Side-chain substitutions in an antibody against Head protein

The surface of Head protein that this antibody covers runs across several strands, the neighboring loops and a short stretch of helix. It mixes hydrophobic side chains with charged ones and exposed backbone.

The target sequence is: MAKKLKVVIVTPQIEKNLSWVALQGTNDIYGHKYLLTDDGKKHEIIGRATQSVEANKKKIVDLLIKGKFDYSSAELV

The starting antibody Fv is: VH: QVQLVQSGAEVKKPGSSVKVSCKASGGIFSDYNIHWVRQAPGQGLEWMGIIFVLDDYAYYNQRFKGRVTITADESTSTAYMELSSLRSEDTAVYYCAREPVVSESDDEEPVWGQGTLVTVSS VL: DIVMTQTPLSLSVTPGQPASISCRSSQSLLYVAGSNRLHWYLQKPGQSPQLLIYEASNRASGVPDRFSGSGSGTDFTLKISRVEAEDVGVYYCMQTLGLPRTFGQGTKLEIK

The predicted pose of the binder on its target:
């Protein structure tokens, strides 16, 4: 069963209509294509990185998506 | 052990295109993202873009106004950067750099290619 | 784009003396608690850039302890406690918080 993970920070790239979404609770970012939010929407992952050694130690990964992201949690699917 | 080996220097005419290759050795290619950075003679470093290899998505610095295309071929562990509509101010050394998708401790540093000089002259 | 401003653009230093390079960003580079998306590179003559300091204050592998980084938010400093001949080159700060990634203009370090 997919786990709902906490959104720690969203870093908008406003001029580029992109957002970095920092998601806490896993280091496992392989094999997933979407962030699923509580409104049932799927947000395609178009880039991924752990953008900080400190963040990686706290199980925080960064996922790049198109558009704005105004949610406090999501599932990796 | 981990290396990025770039294609050789090129001399190009204005209005043409150049495609620089960056062959990676060591590790699994899709565990890394590839950046491209250039440096005009006597000038600073300018970030051109990134390919997120696993996602097969490239993001470009808009300063290049759609003239840059970055791609990756997993079967050959090679990234490419193509710059079109070349101008004399595109004369530069072009670098590729590799960073892991997952940044573990300070043991995993970026790896840079040796650079490729592209000279644009009439 | 996040603008990175380095000062000074050039340094001439007597061997054994300290050096200090400043980098300022047009917006905060603070990410998670205590982590800053700011890095320092050295490009020695004729070489590719090499990472010196990541996340403002952490030395990369193999970097001598005479190099240190400090700062947070928008103001960052690279210090060399005792400059050696092998430290000659151009130092760049770079931010990785925003896209595109951006570099400072570079600081050329020379030996007097």
């Amino acid at each position: 069963m997919a786990k709902k993970l906490k959104v720690v920070i969203v870093t908008p790239q406003i001029e580029k209509n992109l957002s970095w979404v920092a998601l806490q609770g896993t280091n496992d970012i392989y094999g997933h294509k979407y962030l699923l939010t509580d409104d049932g929407k799927k947000h395609e992952i178009i880039g991924r990185a752990t953008q900080s050694v400190e963040a990686n130690k706290k199980k925080i990964v960064d996922l790049l998506i198109k558009g704005k992201f105004d949610y406090s949690s999501a599932e990796l699917v | 052990q981990v290396q990025l080996v770039q294609s050789g220097a090129e001399v190009k005419k204005p209005g043409s295109s150049v495609k620089v290759s960056c062959k990676a050795s060591g590790g699994i290619f899709s565990d890394y993202n590839i950046h491209w950075v250039r440096q005009a003679p006597g000038q600073g470093l300018e970030w051109m873009g990134i390919i997120f290899v696993l996602d097969d998505y490239a993001y470009y610095n808009q300063r290049f106004k759609g003239r840059v295309t970055i791609t990756a071929d997993e079967s050959t562990s090679t990234a490419y950067m193509e710059l079109s509509s070349l101008r004399s101010e595109d004369t530069a050394v072009y670098y590729c750099a590799r960073e892991p998708v997952v940044s573990e401790s300070d043991d995993e540093e970026p790896v840079w290619g040796q650079g490729t000089l592209v000279t644009v002259s009439s | 784009d996040i603008v990175m401003t380095q000062t000074p653009l050039s340094l001439s230093v007597t061997p054994g003396q300290p050096a200090s390079i400043s980098c300022r960003s047009s917006q905060s580079l603070l990410y998670v608690a205590g982590s800053n998306r700011l890095h320092w590179y050295l490009q020695k003559p004729g070489q590719s850039p090499q990472l010196l300091i990541y996340e403002a204050s952490n030395r990369a592998s193999g970097v001598p302890d005479r190099f240190s980084g400090s700062g947070s938010g928008t103001d960052f400093t690279l210090k060399i406690s005792r400059v050696e001949a092998e430290d000659v080159g151009v130092y760049y700060c770079m931010q990785t918080l925003g896209l595109p990634r951006t570099f400072g203009q570079g600081t050329k370090l020379e030996i007097k």

Numbering runs sequentially along each chain. Binder residues are marked VH or VL, and unmarked residues belong to the target. Every structure and change in binding here is predicted, not measured. Each variant is made from, and compared with, the best design so far, the incumbent.

Does tyrosine in place of VH Val101 weaken or strengthen binding? The valine rests against Ile29 and Arg48, and its backbone hydrogen-bonds to that of Thr50. Predicted binding weakens. Tyrosine keeps only the Ile29 contact, and its neighbors lose contacts too, suggesting that the large ring displaces the CDR-H3 loop.

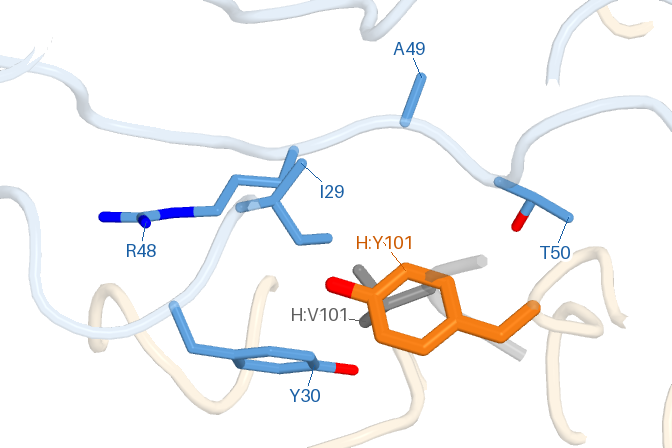
Tyrosine (orange) in place of VH Val101 (gray), with target Ile29, Arg48 and Thr50 in blue. Here and below, any dashes link polar atoms that lie close in one sampled model; some don't hold up in repeat predictions, and the text doesn't count them.

Do isoleucine in place of VH Val101 and lysine in place of VH Ser103 reduce affinity? The valine sits as before, while the serine hydrogen-bonds to Thr50 and Asn56 and touches Ser52 and Val53. No, they raise predicted affinity, and this variant becomes the incumbent. Isoleucine meets Ile29 and Tyr30 and keeps the Thr50 backbone bond, while the lysine's backbone bonds to Thr50 and Asn56. A little more branched hydrocarbon may suit this spot, but neither substitution can be credited alone.

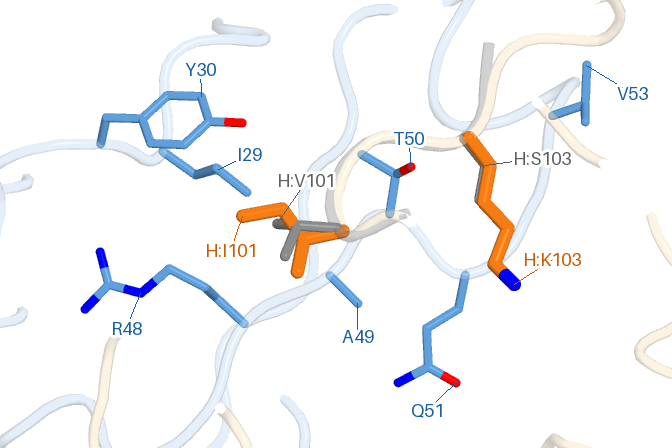
Isoleucine and lysine in place of VH Val101 and VH Ser103, with target Ile29, Tyr30 and Thr50.

How does leucine in place of VH Phe52 fare against the incumbent? This CDR-H2 ring lies against Trp20, Gly47 and Leu64 on the target's strands. It is predicted to fare far worse. Leucine reaches only Gly47, so hydrophobicity without the broad ring seems insufficient.

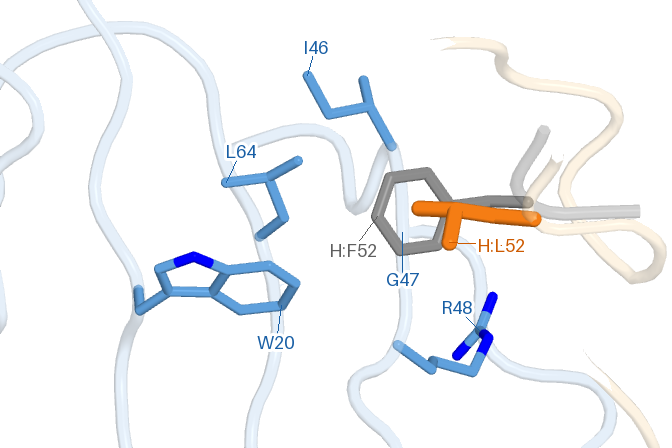
Leucine in place of VH Phe52, with target Trp20, Gly47 and Leu64.

Do asparagine in place of VL Ser35 and tryptophan in place of VL Tyr54 enhance binding? The CDR-L1 serine grazes Ser52, and the framework tyrosine has no lasting target contact. No, predicted binding is essentially unaltered, and neither is kept. Asparagine hydrogen-bonds to Ser52 and touches Glu54, while tryptophan meets Val53. Losses elsewhere, including a bond to Gln13, may cancel these gains.

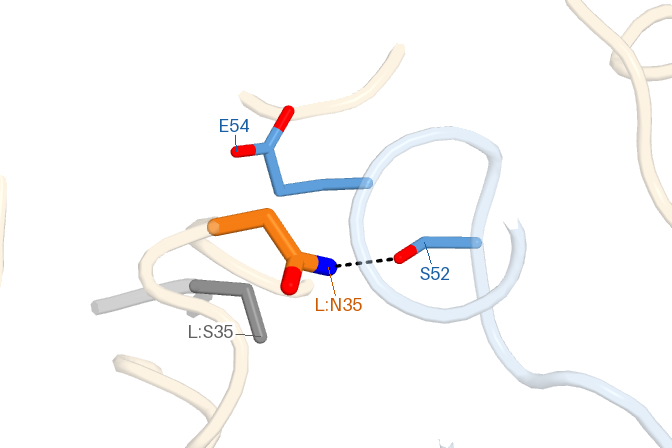
Asparagine in place of VL Ser35, with target Ser52 and Glu54.

Which way does affinity move with glutamine in place of VH Asp55 and phenylalanine in place of VH Tyr57? Both CDR-H2 residues touch Ile46, and the aspartate also forms a salt bridge with Arg48 and bonds to its backbone. Downward, in the prediction. Both replacements still touch Ile46, but neutral glutamine loses the links to Arg48. That is a plausible cause, though the pair cannot be separated.

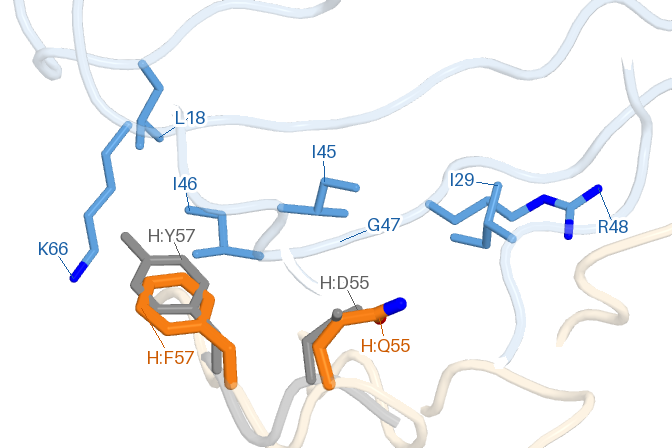
Glutamine and phenylalanine in place of VH Asp55 and VH Tyr57, with target Ile46, Gly47 and Arg48.

Should you prioritize isoleucine in place of VH Tyr57 with lysine in place of VL Tyr31? The first tyrosine touches Ile46, and the second touches Ile9 and hydrogen-bonds to Asp62. No, predicted binding falls. Isoleucine keeps Ile46, while lysine forms a salt bridge with Asp62 but loses Ile9. The new charge pair may not repay the removal of two aromatic rings.

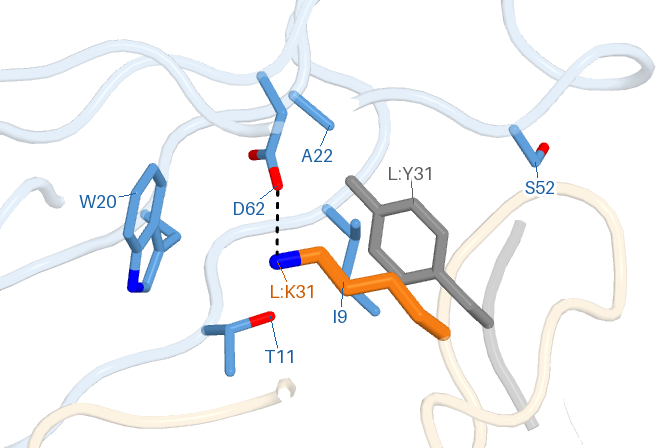
Lysine in place of VL Tyr31, with target Ile9 and Asp62.

Does serine in place of VH Phe52, the ring against Trp20, Gly47 and Leu64, weaken or strengthen binding? It greatly weakens predicted binding. Serine cannot be placed reliably in the model, but it is probably too small and polar to cover this patch.

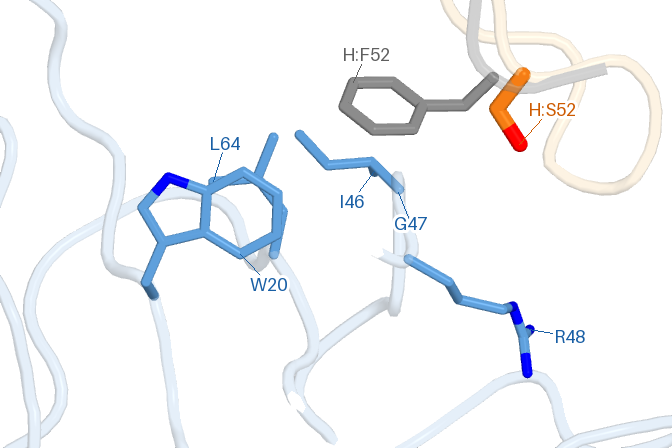
Serine in place of VH Phe52, with target Trp20, Gly47 and Leu64.

Does arginine in place of VH Asp31 reduce affinity? This CDR-H1 aspartate touches Tyr30 and hydrogen-bonds to it. No, it raises computed affinity and joins the incumbent. Arginine lies against Tyr30 without the hydrogen bond, and VH Phe52 and VH Ile101 gain contact with Arg48. A long, positive side chain may suit the aromatic ring better.

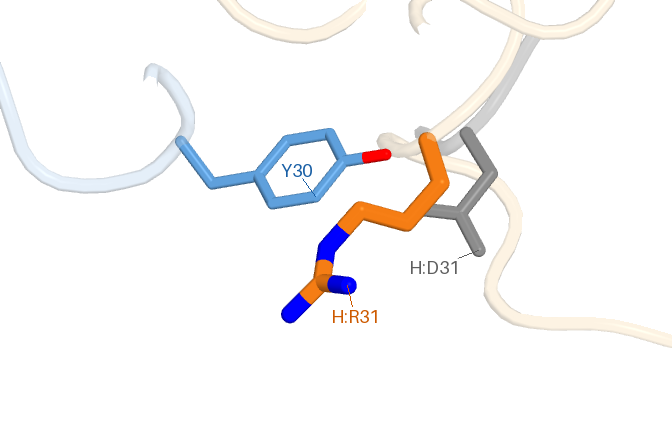
Arginine in place of VH Asp31, with target Tyr30.

How does asparagine in place of VH Phe52 fare? The ring now touches Arg48 as well as Trp20, Gly47 and Leu64. It fares far worse in the prediction. Asparagine only brushes Gly47 and Arg48, and VL Leu99 loses Trp20 as well. A short amide apparently leaves the hydrophobic patch poorly covered.

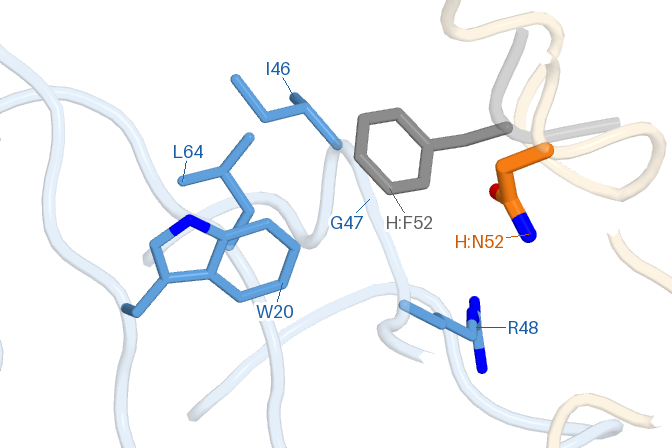
Asparagine in place of VH Phe52, with target Trp20, Gly47, Arg48 and Leu64.

Do glutamate in place of VH Asp55 and glutamine in place of VL Val32 enhance binding? The aspartate pairs with Arg48, and the valine nestles against Val8, Ile9 and Ile60. No, they reduce modelled binding. Glutamate preserves the salt bridge, whereas glutamine only skims Val8 and Ile60. Lost hydrophobic packing seems the likelier cause, although the longer acid could contribute.

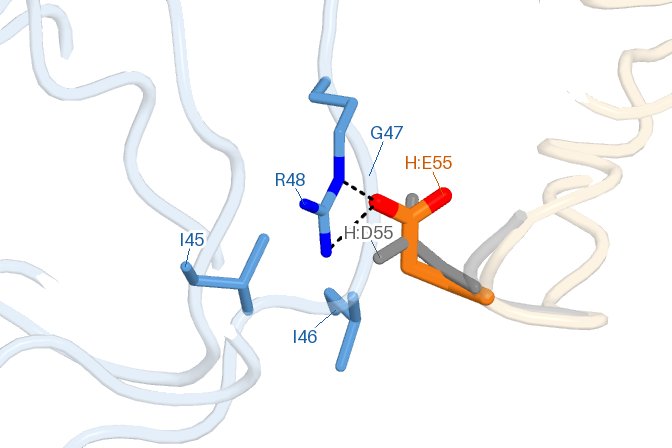
Glutamate in place of VH Asp55, with target Ile46, Gly47 and Arg48.

Which way does affinity move with tryptophan in place of VH Glu104, a CDR-H3 residue in faint contact with Val53 and Asn56? It is predicted to move downward. Tryptophan makes fuller contact with Asn56, so the contacts do not explain the decline.

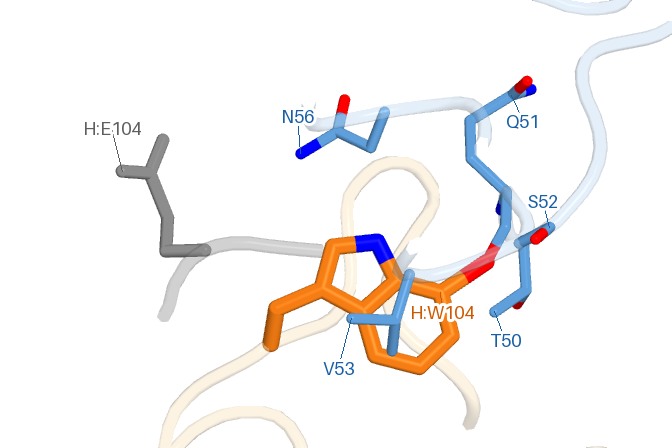
Tryptophan in place of VH Glu104, with target Val53 and Asn56.

Should you prioritize leucine in place of VL Arg37, which hydrogen-bonds from CDR-L1 to the Thr50 backbone? Yes, expected binding rises, and the substitution is carried forward. Leucine rests against Gln51, and VH Tyr59 gains a hydrogen bond to Gln13. Accommodating the long, charged arginine may cost more than its bond returns.

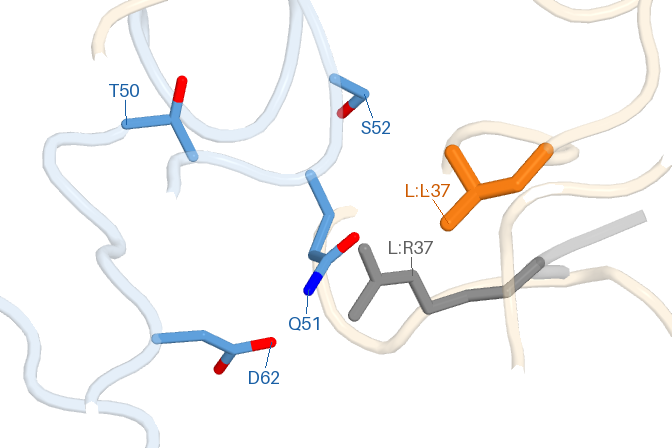
Leucine in place of VL Arg37, with target Thr50, Gln51 and Ser52.

Does glutamine in place of VL Gly98, a CDR-L3 residue with no persistent target contact, weaken or strengthen binding? It strengthens predicted binding and enters the incumbent. Glutamine does not engage the target consistently either, though VH contacts around Arg48 and Thr50 shift. The effect may be indirect, and the contacts do not settle it.

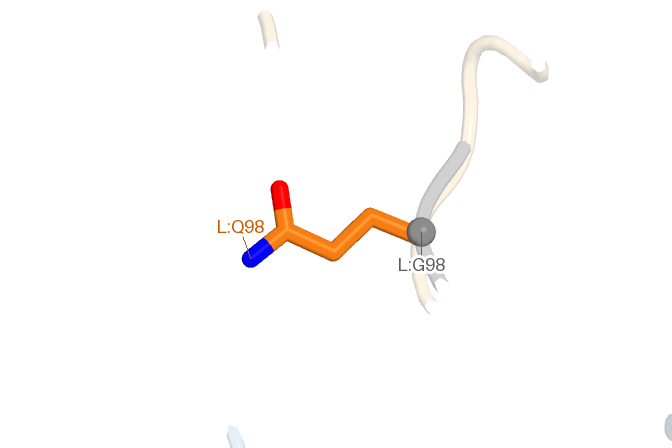
Glutamine in place of VL Gly98, with no target residue near enough to draw.

Does alanine in place of VH Pro100 reduce affinity? The proline's backbone hydrogen-bonds to Thr50. No, predicted affinity stays about the same, and the incumbent keeps proline. Alanine makes the same bond, which suggests that the backbone matters more here than the ring.

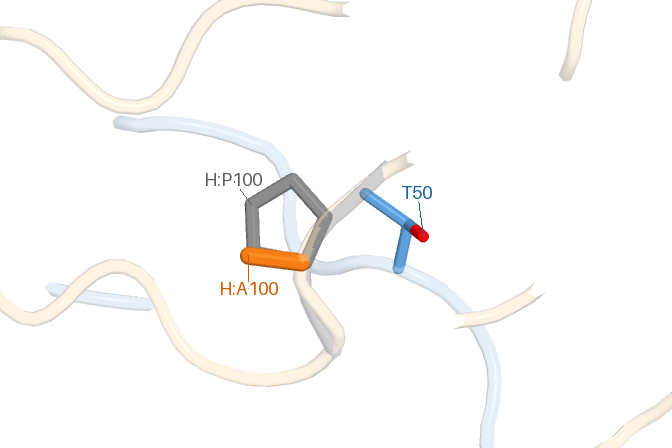
Alanine in place of VH Pro100, with target Thr50.

How does asparagine in place of VL Leu37 fare? In the incumbent, the leucine just grazes Ser52. It is predicted to fare about equally, so leucine stays. Asparagine also grazes Ser52. The earlier gain here therefore probably comes from removing arginine more than from adding a hydrophobic group.

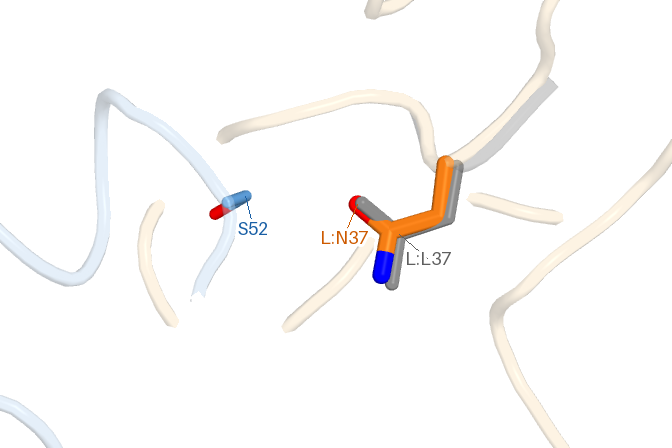
Asparagine in place of VL Leu37, with target Ser52.

Do serine in place of VH Arg31 and glutamine in place of VH Phe52 enhance binding? The arginine touches Tyr30, and the phenylalanine touches Trp20, Gly47 and Arg48. No, they sharply reduce predicted binding. Serine still meets Tyr30, while glutamine bonds to the Arg48 backbone but loses Trp20. The other variants at VH position 52 point to the missing ring, though losing arginine may add to the drop.

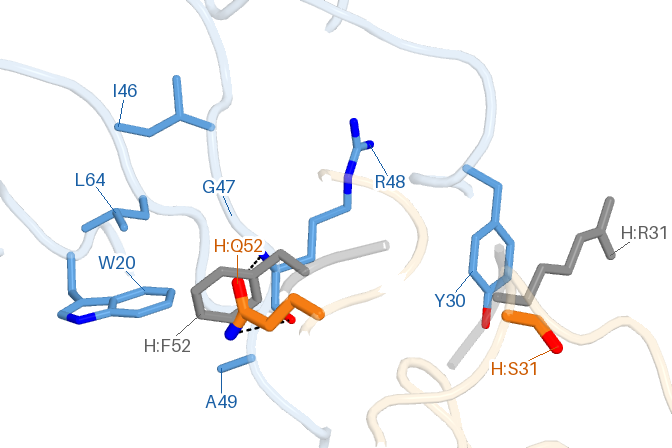
Serine and glutamine in place of VH Arg31 and VH Phe52, with target Trp20, Tyr30 and Arg48.

The best design overall carries VH Arg31, VH Ile101, VH Lys103, VL Leu37 and VL Gln98. It is predicted to bind far better than the start, and its interface is modelled with confidence.

Its sequence is: VH: QVQLVQSGAEVKKPGSSVKVSCKASGGIFSRYNIHWVRQAPGQGLEWMGIIFVLDDYAYYNQRFKGRVTITADESTSTAYMELSSLRSEDTAVYYCAREPIVKESDDEEPVWGQGTLVTVSS VL: DIVMTQTPLSLSVTPGQPASISCRSSQSLLYVAGSNLLHWYLQKPGQSPQLLIYEASNRASGVPDRFSGSGSGTDFTLKISRVEAEDVGVYYCMQTLQLPRTFGQGTKLEIK

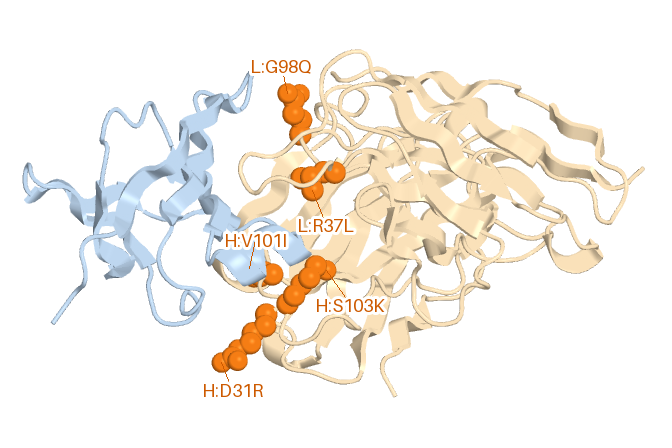
The final complex, with the target pale blue, the binder pale orange and side chains that differ from the start as orange spheres.

What does this target want from a binder? Most clearly, the predictions favor phenylalanine at VH 52, covering Trp20 and Gly47. Paired substitutions suggest, less firmly, keeping aspartate at VH 55 opposite Arg48, tyrosines at VH 57 and VL 31, and a compact hydrophobic residue at VL 32. Along the loops bearing Tyr30 and Thr50, the predictions favor arginine at VH 31 and isoleucine at VH 101 together with lysine at VH 103, with CDR-H3 making backbone hydrogen bonds. They also favor a modest, neutral side chain at VL 37 and, for unclear reasons, glutamine at VL 98.

They disfavor smaller or polar replacements at VH 52, bulky aromatics at VH 101 and VH 104, and arginine at VL 37. A new hydrogen bond or salt bridge does not by itself promise better predicted binding, especially where existing packing is lost.